Researcher: An arginine sits on a loop of the target, next to two serines and near a helix rich in basic residues. The protein is a helix-turn-helix type 11 domain-containing protein from Desulfobacterales, possibly just one domain of it, and the binder is a nanobody, numbered sequentially.

Target: MSMDQLNKIKEILENHVGKENQISSGDIGPQIGIQEDATHVQVRNLIREAIEKLRIPIGGSSRGYYLIKDEAELKQYTDSIDKRMEKMKKRKEIIEQAFDEYY

Starting nanobody: QVQLQESGGGLVQPGGSLRLSCAASGSVFSIDDMGWYRQAPGKQRELVAAIDFAGNTDYADSVKGRFTISRDNAKNTVYLQMNSLKPEDTAVYYCTAWDLFSGELYWGQGTQVTVSS

In silico complex, binder last:
Amino acid sequence: MSMDQLNKIKEILENHVGKENQISSGDIGPQIGIQEDATHVQVRNLIREAIEKLRIPIGGSSRGYYLIKDEAELKQYTDSIDKRMEKMKKRKEIIEQAFDEYY
Amino acid sequence: QVQLQESGGGLVQPGGSLRLSCAASGSVFSIDDMGWYRQAPGKQRELVAAIDFAGNTDYADSVKGRFTISRDNAKNTVYLQMNSLKPEDTAVYYCTAWDLFSGELYWGQGTQVTVSS
Repeated sequence: MSMDQLNKIKEILENHVGKENQISSGDIGPQIGIQEDATHVQVRNLIREAIEKLRIPIGGSSRGYYLIKDEAELKQYTDSIDKRMEKMKKRKEIIEQAFDEYY
Repeated sequence: QVQLQESGGGLVQPGGSLRLSCAASGSVFSIDDMGWYRQAPGKQRELVAAIDFAGNTDYADSVKGRFTISRDNAKNTVYLQMNSLKPEDTAVYYCTAWDLFSGELYWGQGTQVTVSS
């Protein structure tokens, strides 16, 4: 994947600031010369690379991608991740307690 | 893989109410956004409502104040309470589930909602 495609992703998302201004994978692909099926694997891979290599704070949802605009929006994004992590932690604790109780 | 099982569609008179349900099963550990899209005959599929794992909601303007999305994270189930239904709400309603890690969007088979006198 080329730096030109990653820079195009950055430019597109700079015009889609905030969760209310999301752009779908289906609308991103054609703008960067990608045609793909409904799964949009190539666009998703480029978004991941743009975050990792260009260090841009790209948020994602079922509706598409956006540039995270402020700390409040960042908190909304990370709160969802944190709640998922807490559910996993609780499952671990329950199994550990059940093991101790059984033996 | 994620399987989505929808229920609750049907025929209702204008001004009536319906409640849609959708349960996700399979590899659901990283499912975040769940929601509903709809497609009326001859129209493009459109977002109706979405809710993330933390409970943040988003609604299409056309349904705000009439529809309420909610979820039960323990059951991996999303609900859509549809009140004050109008003929223009007639569509096939599709459940969606979005995987946070892969970015994949899963779709249900759809349930018909018909608002007619």

Modeller: Every structure and outcome here is computed, with binding judged from predicted interfaces rather than measured.

Researcher: What does Asn56His/Ser102Thr do to the nanobody?

Modeller: Asn56 in CDR2 grazes target Gln76, and the backbone of Ser102 in CDR3 hydrogen-bonds to target Arg44. The variant ranks better and becomes the working design. His56 lies against target Gln76 and Asp79, hydrogen-bonding to the latter, while Thr102 keeps the backbone bond. Histidine's new contacts may explain the gain, though neither mutation is isolated.

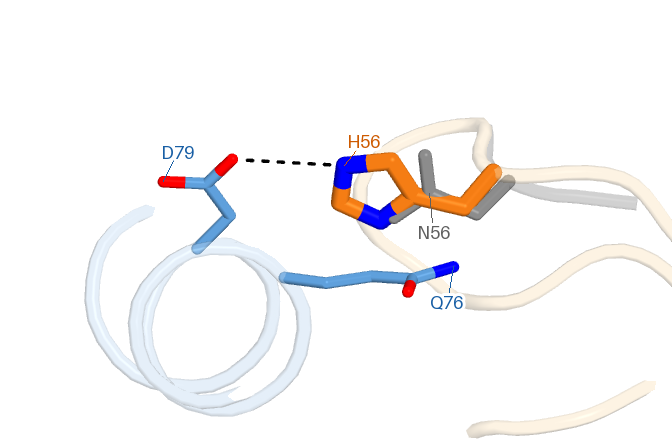
Asn56His by target Gln76 and Asp79, with the old side chain gray, the new one orange and target residues blue. Each close-up shows one of several predicted models, with close polar atoms joined by dashes; some don't hold up in repeat predictions, and the text doesn't count them.

Researcher: What about Ala54Gly/Thr102Asp?

Modeller: Ala54 in CDR2 rests on target Asp79 and Ser80, its backbone bonding to Ser80, and Thr102 holds target Arg44. Predicted affinity falls sharply, and no reliable pose emerges. Glycine may loosen CDR2, but the aspartate could equally be responsible.

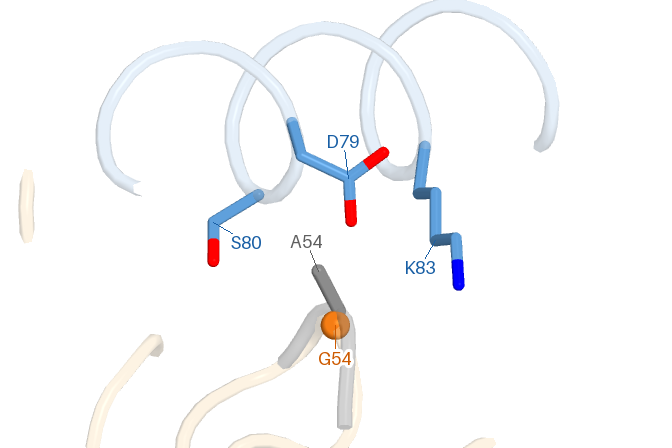
Ala54Gly beside target Asp79, Ser80 and Lys83.

Researcher: And Asp32Pro/Asp33Val, in CDR1?

Modeller: Asp32 bonds to target Ser80 and Arg84. Asp33 contacts the target loop at Ser61, Ser62 and Arg63. This scores far below the working design, with its placement uncertain. Neither replacement can form a salt bridge, which probably matters opposite two arginines.

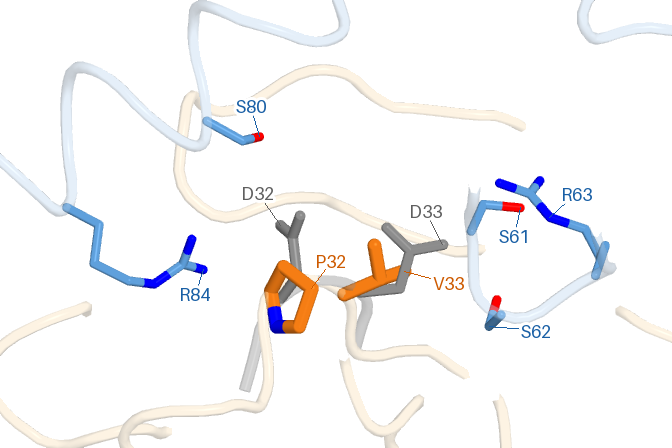
Asp32Pro/Asp33Val laid onto the earlier pose, with target Ser62, Arg63, Ser80 and Arg84.

Researcher: How does Asp52Asn fare?

Modeller: Asp52 in CDR2 hydrogen-bonds to target Ser80. Predicted affinity is essentially unchanged, so Asp52 stays. Asparagine bonds to the backbone of target Gln76 instead, suggesting that charge is dispensable here.

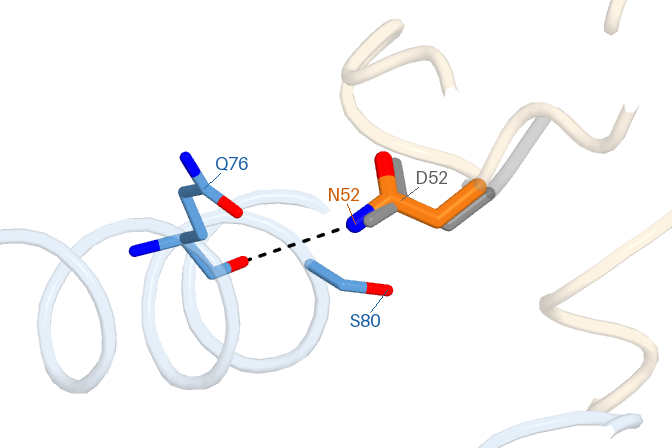
Asp52Asn with target Gln76 and Ser80.

Researcher: What happens with Asp32Asn/Asp58Ser?

Modeller: Asp32 pairs with target Arg84, and Asp58 in CDR2 with target Arg63. The variant ranks worse and has no dependable pose. Losing two negative charges against a basic surface is the likely cause.

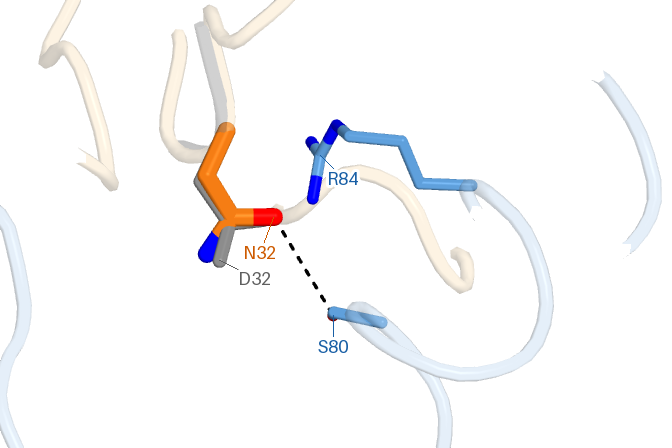
Asp32Asn near target Ser80 and Arg84.

Researcher: And Asp33Glu?

Modeller: Asp33 touches target Ser61, hydrogen-bonds to Ser62 and forms a salt bridge with Arg63. Predicted affinity rises, and Glu33 is carried forward. It keeps the bonds to Ser62 and Arg63, while the nanobody's framework Tyr37 gains a hydrogen bond to Ser62. The extra methylene may seat the loop more comfortably.

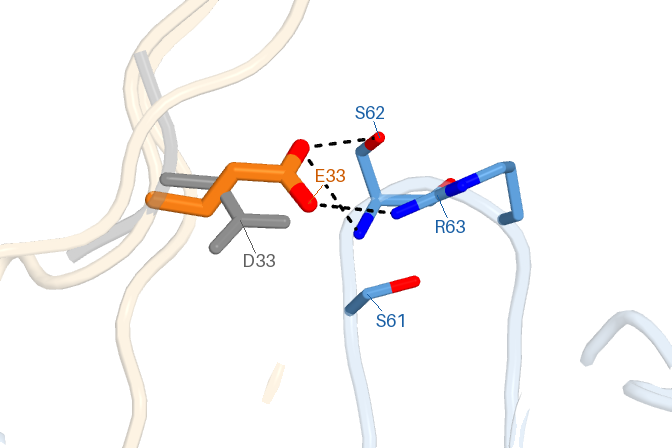
Asp33Glu against target Ser61, Ser62 and Arg63.

Researcher: What of Phe53Glu/His56Ala, in CDR2?

Modeller: Phe53 leans on target Lys83 and Arg84, and His56 on target Gln76 and Asp79. Predicted affinity is much lower. Glu53 makes salt bridges with target Arg84 and Lys87, but Ala56 has no lasting contact, and the nanobody's Tyr37 and Asp52 lose their hydrogen bonds. The new charge pairs apparently cannot offset those losses.

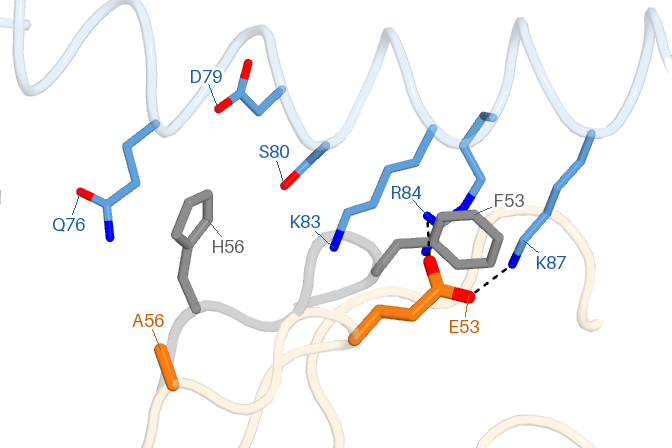
Phe53Glu/His56Ala with target Gln76, Asp79, Lys83, Arg84 and Lys87.

Researcher: How about Asp52Asn/Leu105Phe?

Modeller: Asp52 bonds to target Ser80, and Leu105 in CDR3 sits against target Ser62. The pair ranks far worse. Asn52 again reaches the target's Gln76 backbone and Phe105 still touches Ser62, but the nanobody's Trp98 loses its bond to the target's Ser61 backbone. Since Asp52Asn alone was neutral earlier, the bulky ring is the likelier culprit.

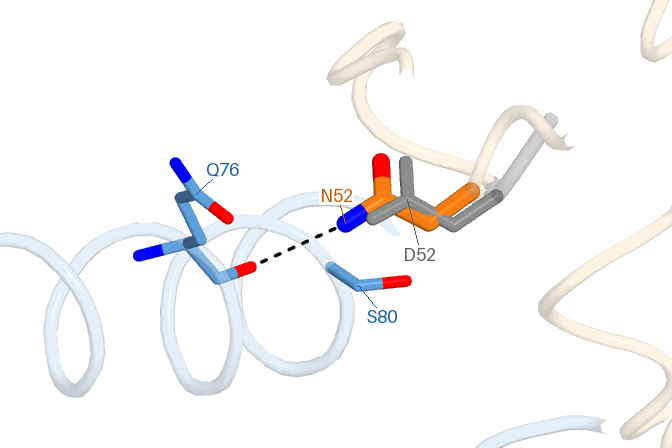
Asp52Asn beside target Gln76 and Ser80.

Researcher: And Glu33Asp/Phe53Tyr?

Modeller: Glu33 grips target Ser62 and Arg63, while Phe53 covers target Lys83 and Arg84. This variant scores below the working design. Tyrosine makes the same contacts as phenylalanine, and Asp33 still binds the loop, but the nanobody's Tyr37 lets go of Ser62. That mirrors Asp33Glu, pointing to the shorter acid.

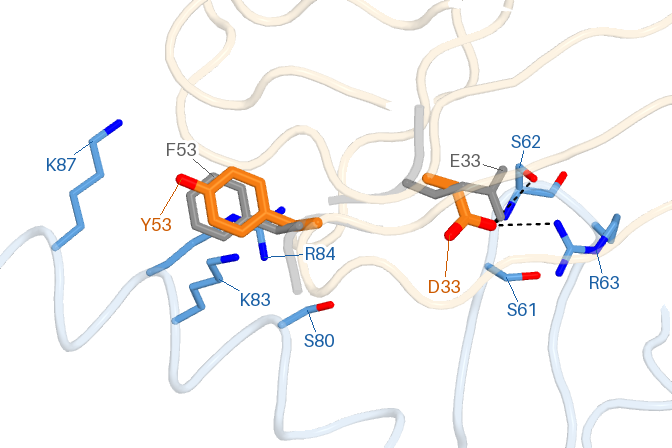
Glu33Asp/Phe53Tyr with target Ser62, Arg63, Lys83 and Arg84.

Researcher: What does Asp32Gln/Asp58Glu do?

Modeller: Asp32 hydrogen-bonds to target Ser80, and Asp58 pairs with target Arg63. Predicted affinity falls. Glu58 preserves the salt bridge, whereas Gln32 touches Ser80 without bonding. Losing the acid at 32 may be the cost, though the longer side chain at 58 could contribute.

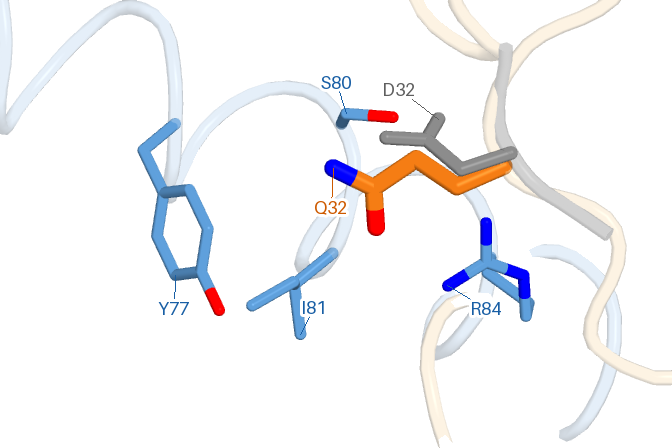
Asp32Gln among target Tyr77, Ser80, Ile81 and Arg84.

Researcher: And Glu33Leu/Leu100Ala?

Modeller: Glu33 holds target Ser62 and Arg63, and Leu100 in CDR3 nestles against target Tyr77 and Ile81. It ranks far worse, without a trustworthy pose. Removing a polar anchor and a hydrophobic contact together is presumably too much.

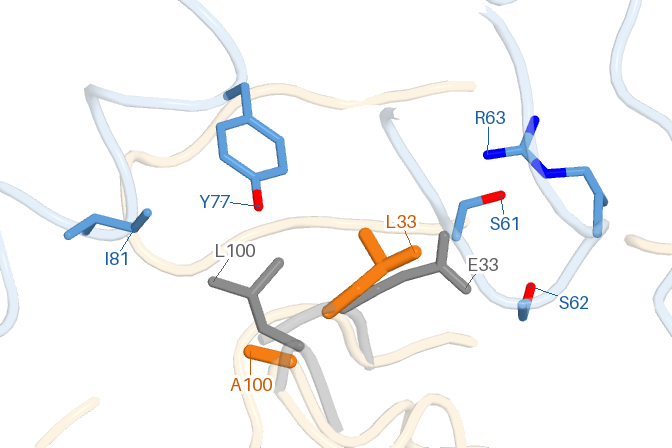
Glu33Leu/Leu100Ala laid onto the earlier pose, with target Ser62, Arg63, Tyr77 and Ile81.

Researcher: What about Phe53Asn/Leu105Asn?

Modeller: Phe53 lies on target Lys83 and Arg84, and Leu105 on target Ser62. Predicted affinity is higher, and both mutations join the working design. Asn53 hydrogen-bonds to the side chain and backbone of target Ser80, displacing bonds from the nanobody's Asp32 and Asp52. Asn105 bonds to the target's Ser62 backbone, and the nanobody's Asp99 gains a salt bridge with Arg84. Small amides seem to suit these serines, though the credit cannot be divided.

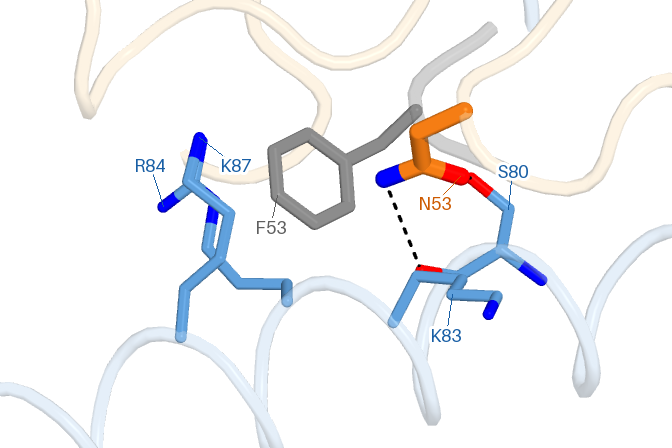
Phe53Asn with target Ser80, Lys83, Arg84 and Lys87.

Researcher: How does Val28Ile fare?

Modeller: Val28 in CDR1 bonds to target Lys87 through its backbone. The variant ranks about level, so valine stays. Isoleucine only brushes Lys87, and its extra carbon seems to find little to meet.

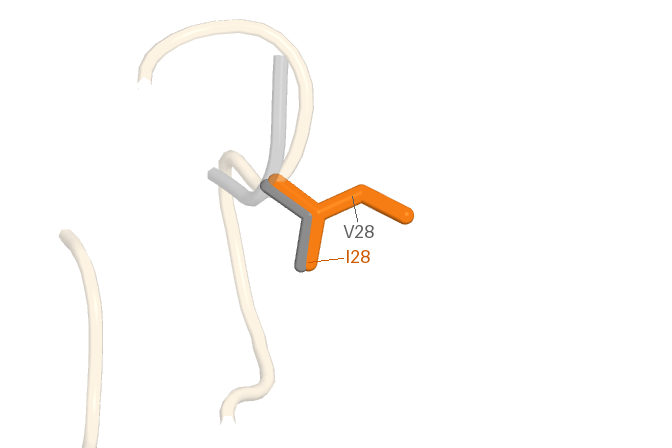
Val28Ile, with no target residue close enough to draw.

Researcher: And Ser30Asn/Gly103Glu?

Modeller: Ser30 in CDR1 skims target Arg84, and Gly103 in CDR3 skims target Arg44. This scores above the working design and replaces it. Asn30 remains peripheral, but Glu103 presses against target Arg44 and Tyr65, hydrogen-bonding to the tyrosine. The nanobody's Asp58 also gains a salt bridge with target Lys19. Glutamate filling an empty spot is a plausible reason, though it is not tested alone.

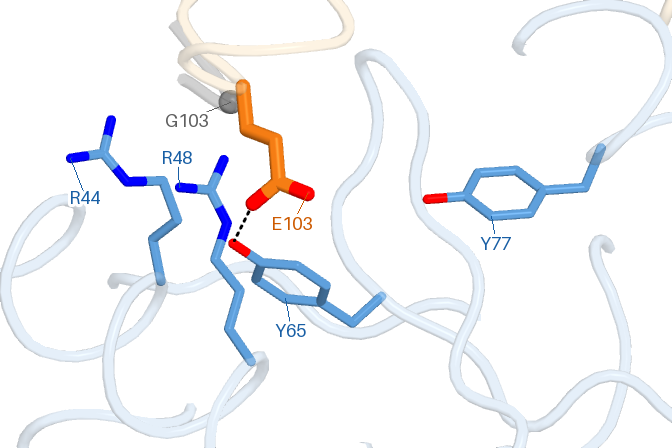
Gly103Glu among target Arg44, Arg48, Tyr65 and Tyr77.

Researcher: What happens with Asn30Leu/Asp99Tyr?

Modeller: Asn30 hardly reaches target Arg84 and Lys87, while Asp99 in CDR3 pairs with Arg84. Predicted affinity falls steeply. Leu30 adds contacts with target Arg84, Lys87 and Met88, but Tyr99 finds no stable partner. The lost salt bridge may outweigh the added packing.

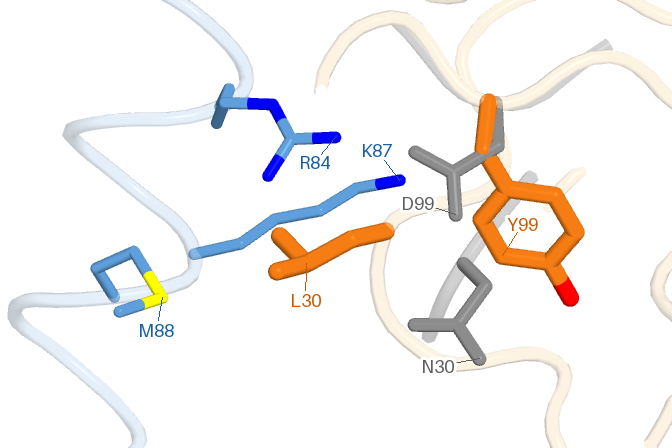
Asn30Leu/Asp99Tyr near target Arg84, Lys87 and Met88.

Researcher: And Phe29Tyr/Asn53Arg?

Modeller: Phe29 in CDR1 rests on target Lys87, Met88 and Arg91, and Asn53 bonds to target Ser80. The variant ranks far worse. Tyr29 shifts to target Arg84 and Arg91, Arg53 sits near the like-charged Lys87, and the nanobody's Asp32 and Asp99 lose their salt bridges to Arg84. Repulsion probably contributes, though the tyrosine may too.

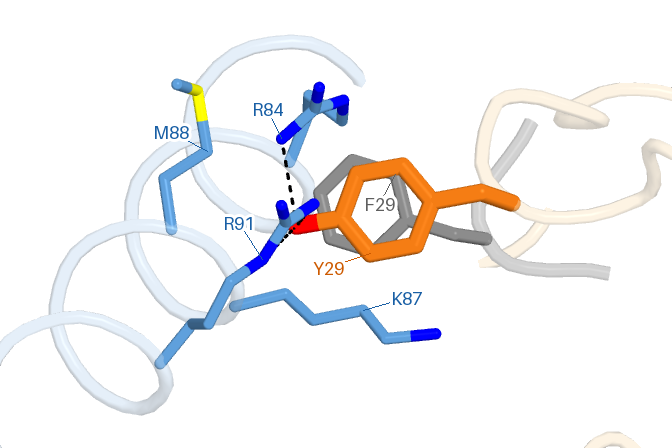
Phe29Tyr with target Arg84, Lys87, Met88 and Arg91.

Researcher: Which design comes out best overall?

Modeller: The one carrying Ser30Asn/Asp33Glu/Phe53Asn/Asn56His/Ser102Thr/Gly103Glu/Leu105Asn. It ranks far better than the start, with a confidently predicted interface.

Its sequence: QVQLQESGGGLVQPGGSLRLSCAASGSVFNIDEMGWYRQAPGKQRELVAAIDNAGHTDYADSVKGRFTISRDNAKNTVYLQMNSLKPEDTAVYYCTAWDLFTEENYWGQGTQVTVSS

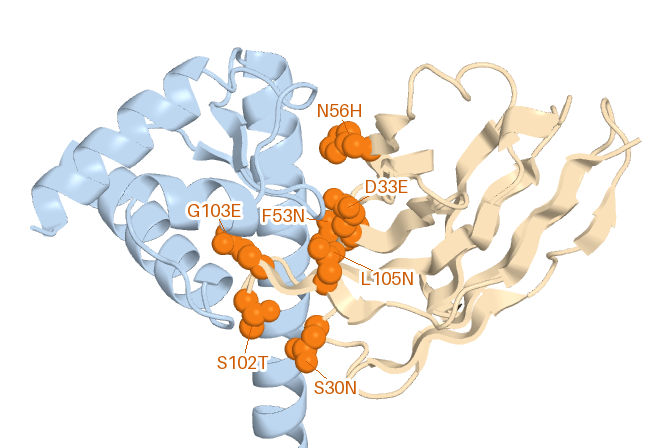
The final complex, with the target pale blue, the nanobody pale orange and side chains that differ from the start as orange spheres.

Researcher: So what does this target want from a binder?

Modeller: The predictions favor well-placed acids facing its basic residues: Glu33 and Asp58 at target Arg63, Asp32 and Asp99 at target Arg84, and Glu103 by target Arg44 and Tyr65. They favor polar partners elsewhere, with Asn53 at target Ser80, Asn105 and Tyr37 at target Ser62, and His56 by target Asp79. The packing comes largely from Phe29 on target Met88, Leu100 on target Ile81, Trp98 on the serine loop and Ala54 against the helix.

They disfavor removing those acids, putting either charge at 53, adding bulk at 105, or trimming 54, 56 or 100. Most of these warnings come from paired mutations, so the blame on any single position remains an inference.